Engineer: Which surface does this minibinder cover on its target, a GFA family protein from Pseudomonadota?

Target: MAAEITGRCLCGDIRFAVAGPMRSRNHCHCESCRRATSSPFTTWFTVARGDLRWTGTPRLHESSPGVRRGFCPRCGSPLSYQTDRRPDDVDLYAASLDDPAGFEPQYHSHWDERVTWVALADHLPRE

Starting binder: GMSPAERARARREKERVLARVNAKLAVLERLYRASPSAALARLLSKAYQLKHMLQEAPKMSPSMEALIREVNREYREAARRSGVSGSSAASSSQ

Folding the sequences together gives this model.
Amino acid sequence: MAAEITGRCLCGDIRFAVAGPMRSRNHCHCESCRRATSSPFTTWFTVARGDLRWTGTPRLHESSPGVRRGFCPRCGSPLSYQTDRRPDDVDLYAASLDDPAGFEPQYHSHWDERVTWVALADHLPRE
Amino acid sequence: GMSPAERARARREKERVLARVNAKLAVLERLYRASPSAALARLLSKAYQLKHMLQEAPKMSPSMEALIREVNREYREAARRSGVSGSSAASSSQ
Repeated sequence: MAAEITGRCLCGDIRFAVAGPMRSRNHCHCESCRRATSSPFTTWFTVARGDLRWTGTPRLHESSPGVRRGFCPRCGSPLSYQTDRRPDDVDLYAASLDDPAGFEPQYHSHWDERVTWVALADHLPRE
Repeated sequence: GMSPAERARARREKERVLARVNAKLAVLERLYRASPSAALARLLSKAYQLKHMLQEAPKMSPSMEALIREVNREYREAARRSGVSGSSAASSSQ
């Protein structure tokens, strides 16, 4: 049995535990992800909705039709992304992991939207 | 760019590949639940990577094509070790 994947918001009020494996792991450079995190890009991992348990309740913001972004109502930490285009997926932030050190991203998404003042040296596919 | 006919062909090709990936994912999920392993977790992750890339892109890319070949190779080995047929389980009944 694999250990659960765990993480939390900054203040600790909202925590997650995932009982299954990560599906997809990517760096997203899109403008919306940059604005949602105030960061030059963000790093997602995707889990099955049925594998995910929350302690505490993220507040959800509908940032566009069919898209919900979860965050901690106390500290503001962004925590999740869901889209009706992938109804069985929940995207979580790699930076929220309790143990982030072994995380291995697979590819860059929305590469054309990147900010170029961040120089990246990896050899991952750039989509 | 592409003509309307070319866009339609590219979309249909992606849809066919996506259908095959979804069928493999169903089998791999079942195998993983029955006997979790690091190798199955890695293969599941590669197949989901491919699925999500296909869902986002308007057409196939060289990295997607390379990943398709890699996933297909590893899937055939995983299916062989577990006794699952090389074809999609959905095509084997009725």

Analyst: A patch of strands and loops, with arginines on one side and the chain's end on the other. All structures and binding effects here are computer predictions, not laboratory measurements.

The binder's second helix makes most of the contacts: S45 hydrogen-bonds to target R23, R25 and Q106, Y48 lies against R23, and Q49, H52 and M53 continue the row. From the first helix, E29 pairs with target R23 and Y32 rests on P21.

Engineer: What happens with S45Y, Y48Q, S61N and S63K?

Analyst: The design is predicted to bind far worse, with no reliable placement on the target. The edits replace the hydrogen-bonding S45, the Y48 ring, and two serines that bond to target E127. Tyrosine may be too bulky at 45, but any of the edits could contribute.

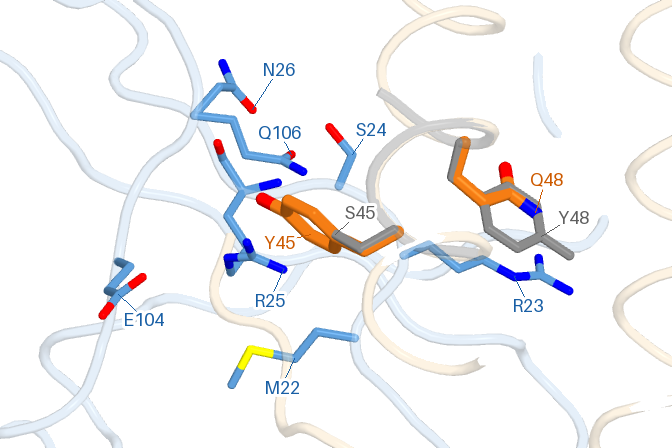
S45Y and Y48Q laid onto the starting pose near target R23, R25 and Q106, with old side chains gray, new ones orange and target residues blue. These views use one predicted model apiece and draw its polar contacts as dashes; the text follows the consensus of the predictions, so the two can differ.

Engineer: And H52F with M53R, both on the second helix?

Analyst: Predicted binding is better. F52 gives up histidine's hydrogen bond to target D89, keeps S24 and T46, and adds contact with R86. R53 retains methionine's contacts with target Y107 and E127, reaches P125, and forms a salt bridge to E127. A nonpolar ring and a long cation plausibly suit these spots, even though binder Q49, S61 and S63 lose some contacts. This design becomes the reference.

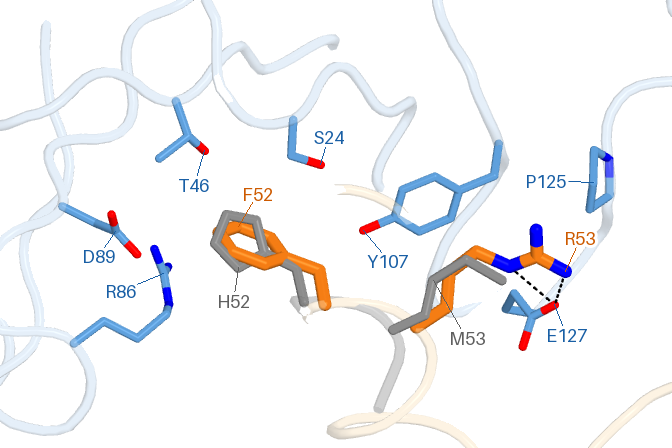
H52F and M53R among target S24, T46, R86, Y107 and E127.

Engineer: How about A41P, L44V, E56Y and A57N?

Analyst: The model has this binding worse. V44 sits more closely against target P21, and Y56 and N57 gain hydrogen bonds to target R86 and E127, so the contacts don't explain the drop. Proline and valine may unsettle the second helix.

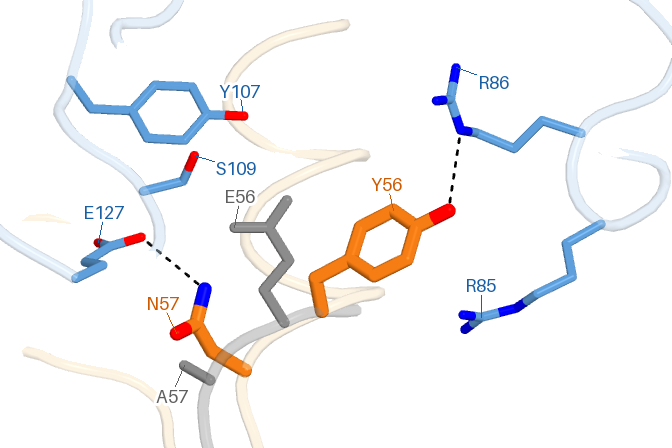
E56Y and A57N near target R86, Y107 and E127.

Engineer: What do R53Q and M64A do?

Analyst: They are expected to make binding far worse. Q53 still lies against target Y107 and E127, but loses P125 and the salt bridge. On the third helix, A64 drops methionine's faint touch on E127. Binder Q49, S61 and S63 gain hydrogen bonds, which apparently cannot replace the charge pair.

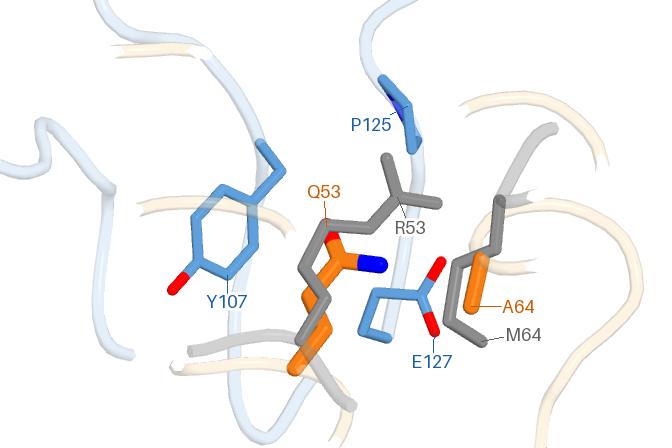
R53Q and M64A beside target Y107, P125 and E127.

Engineer: Suppose we take R33E and Q49D.

Analyst: Far worse binding is predicted. Reversing the charge at 33, on the first helix, ends a salt bridge to target D51. D49 bonds to target R23 and S24 but leaves Y107. Binder Q55 and E56 gain contacts, while E29 and S45 lose links to R23 and Y32 loses P21, suggesting that the binder shifts.

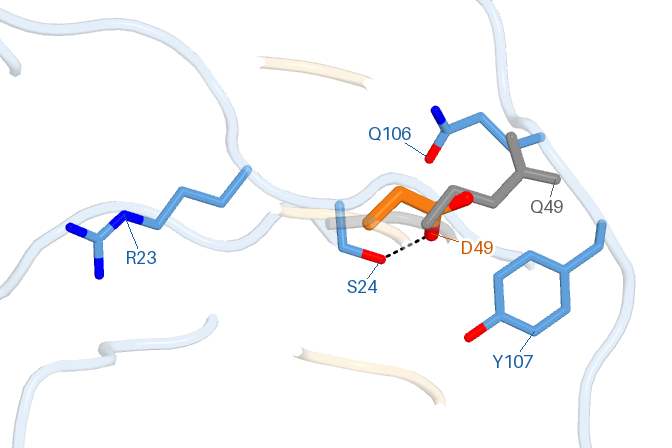
Q49D with target R23, S24, Q106 and Y107.

Engineer: What about R33Q, Q49Y, F52W and R53Q?

Analyst: This one is computed to bind far worse, and its position is uncertain. It removes the charges that pair with target D51 and E127, and enlarges two central side chains. Lost attraction and crowding are both plausible.

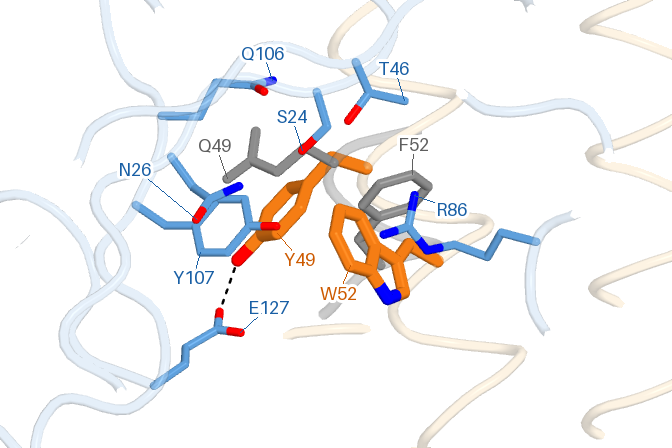
F52W and Q49Y near target S24, T46, R86 and Y107.

Engineer: And A41P, Y48R, F52Y and R53M?

Analyst: The prediction is far worse binding, without a trustworthy arrangement to inspect. Arginine at 48 could repel target R23, and methionine cannot form the salt bridge to E127. The proline and the added hydroxyl at 52 cannot be judged separately.

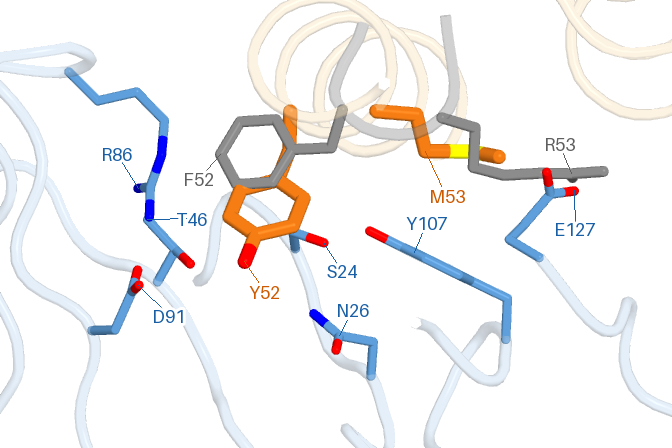
F52Y and R53M near target T46, R86, Y107 and E127.

Engineer: How do E29Q and E56S fare?

Analyst: They leave the design binding far worse in the model. Neutral Q29 only brushes target R23, where glutamate forms a salt bridge. Position 56 has marginal contact before and after. Binder R33 and S45 also lose bonds, so the charge at 29 may help seat its neighbours.

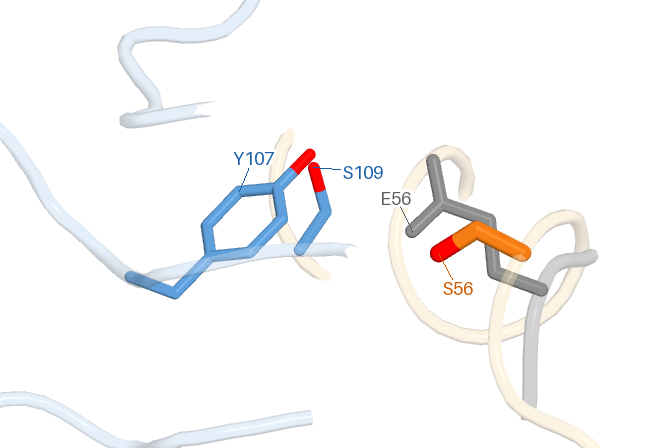
E56S beside target Y107 and S109.

Engineer: What follows from R33M and Y48L?

Analyst: Binding is expected to be far worse, and the complex cannot be modelled with confidence. Methionine has no charge for target D51. Leucine is hydrophobic, but lacks the flat ring and hydroxyl that Y48 offers target R23.

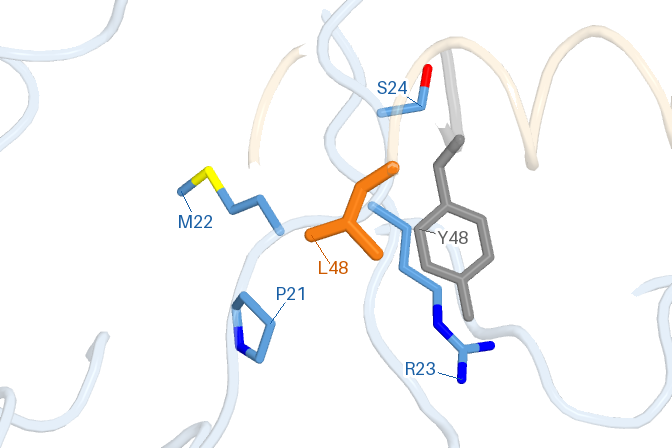
Y48L near target P21, R23 and S24.

Engineer: Take R33K, Y48W, Q49D and Q55N.

Analyst: Together they are predicted to bind far worse. K33 keeps the charge but loses target D51. W48 lies against R23 without tyrosine's hydrogen bond, D49 keeps Q106 but leaves Y107, and N55 loses a faint touch on R86. Binder E56 picks up Y107, while S45 and R53 lose contacts. Similar chemistry seems insufficient when the geometry differs.

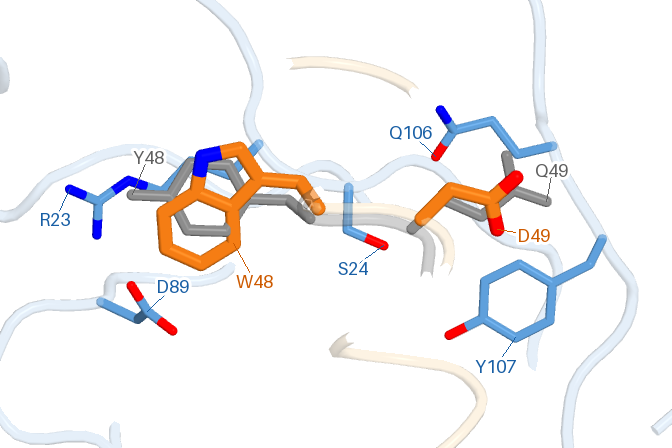
Q49D and Y48W with target R23, Q106 and Y107.

Engineer: And Y32R with Y48D?

Analyst: Modelled binding is far worse, with no dependable docking position. The rings that cover target P21 and R23 are both gone. Aspartate could attract R23 in principle, but probably offers too little reach and surface.

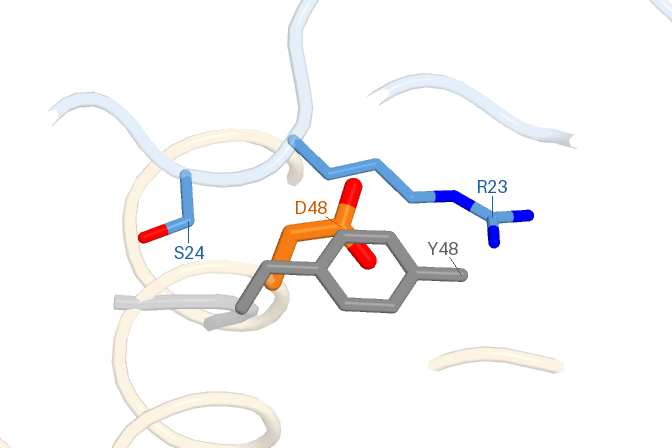
Y48D beside target R23 and S24.

Engineer: What comes of R42E, Q49A, E56R and S88A?

Analyst: The design is predicted to bind better. Early in the second helix, R42 has no lasting contact, whereas E42 forms a salt bridge with target R25. A49 gives up Q106 but keeps Y107, and its small size may ease the fit. R56 only skirts target S109, H110 and E127, and position 88 stays off the interface. The new salt bridge is a likely contributor, though it is not isolated. All these edits enter the reference.

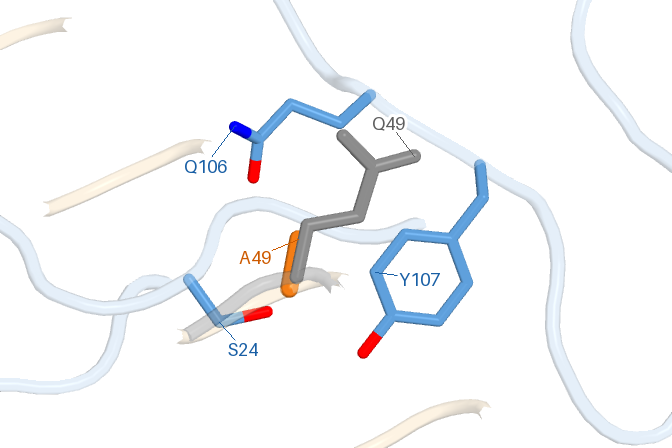
Q49A with target S24, Q106 and Y107.

Engineer: How about K46R and S61R?

Analyst: That pair should bind worse, by the prediction. Binder position 46 grazes target Q106 with either side chain, and R61, in a loop, loses serine's slight contact with E127. These small differences do not explain the result.

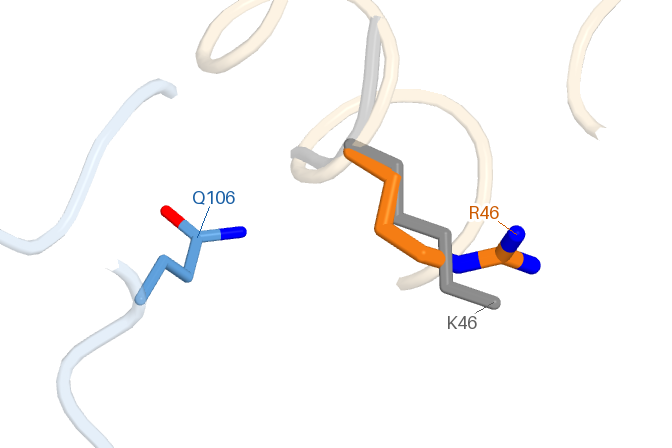
K46R beside target Q106.

Engineer: What about E42Y, L44K, F52Y and S61T?

Analyst: Computed binding is far worse. Y42 loses the salt bridge to target R25, while K44 and T61 remain peripheral. Y52 keeps phenylalanine's contacts, adds target R23 and hydrogen-bonds to D89, yet the design still suffers. The lost charge pair may matter, as may binder R56 now lying near the like-charged target R86.

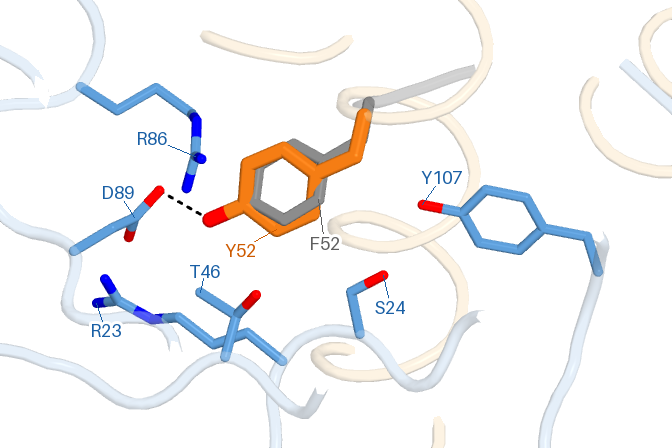
F52Y among target R23, S24, T46, R86 and D89.

Engineer: And Y48W with A49V?

Analyst: The model expects it to bind worse. W48 again covers target R23 without the hydrogen bond. V49 touches target S24 and Q106 as well as Y107, and binder R33 gains a bond to A19. However, S45 loses its backbone bond to Q106, and R53 leaves Y107 and P125. The added bulk may displace the helix.

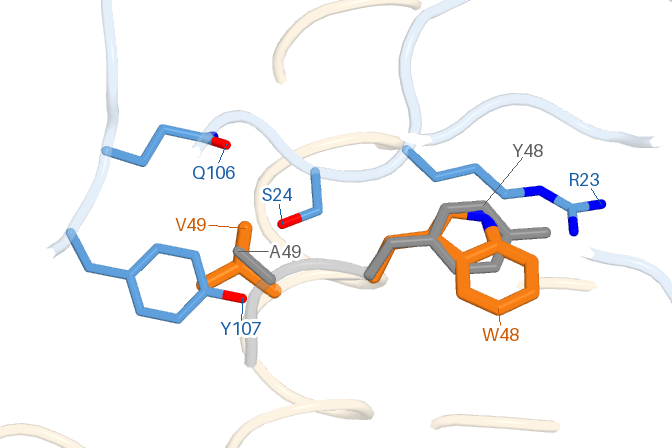
A49V and Y48W with target R23, S24, Q106 and Y107.

Engineer: What do S45G and A49E give?

Analyst: A design predicted to bind far worse. Glycine keeps the backbone bond to target Q106, but loses serine's other bonds to R23, R25 and Q106, and may loosen the helix. E49 touches Q106 and Y107, while binder E42 loses its salt bridge to R25.

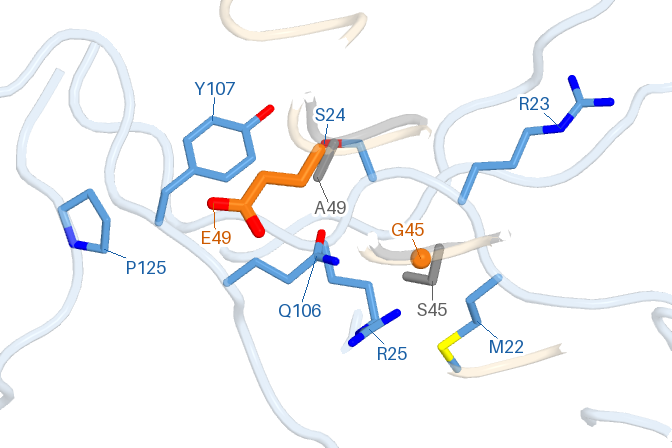
S45G and A49E near target R23, R25, Q106 and Y107.

Engineer: Which design is best overall?

Analyst: The reference carrying R42E, Q49A, H52F, M53R, E56R and S88A. It is predicted to bind far better than the start, with a confidently modelled interface.

Final binder: GMSPAERARARREKERVLARVNAKLAVLERLYRASPSAALAELLSKAYALKFRLQRAPKMSPSMEALIREVNREYREAARRSGVSGSAAASSSQ

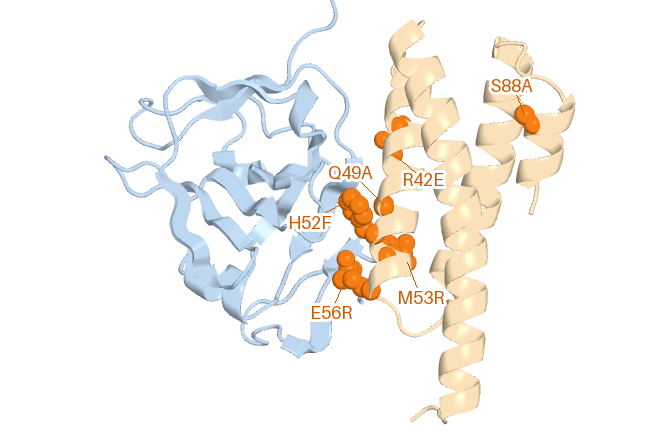
The final complex, with the target pale blue, the binder pale orange and side chains that differ from the start as orange spheres.

Engineer: So what does this target want from a binder?

Analyst: The predictions favor a helix with complementary charges flanking a closely fitted centre, though grouped edits leave individual contributions uncertain. Binder E29 and E42 supply acids for target R23 and R25, and R53 supplies a long cation for E127 while lying along Y107 and P125.

In the centre, they favor a small hydroxyl at 45, tyrosine at 48 to cover and hydrogen-bond with target R23, alanine at 49 against Y107, and phenylalanine at 52 against S24, T46 and R86. On the first helix, Y32 covers target P21, and every design replacing R33 fares worse.

They argue against removing those charges, replacing S45 or Y48, putting acids or bulky groups at 49, and introducing proline at 41. Extra contacts alone are a poor guide, since several designs gain them and are still predicted to bind worse.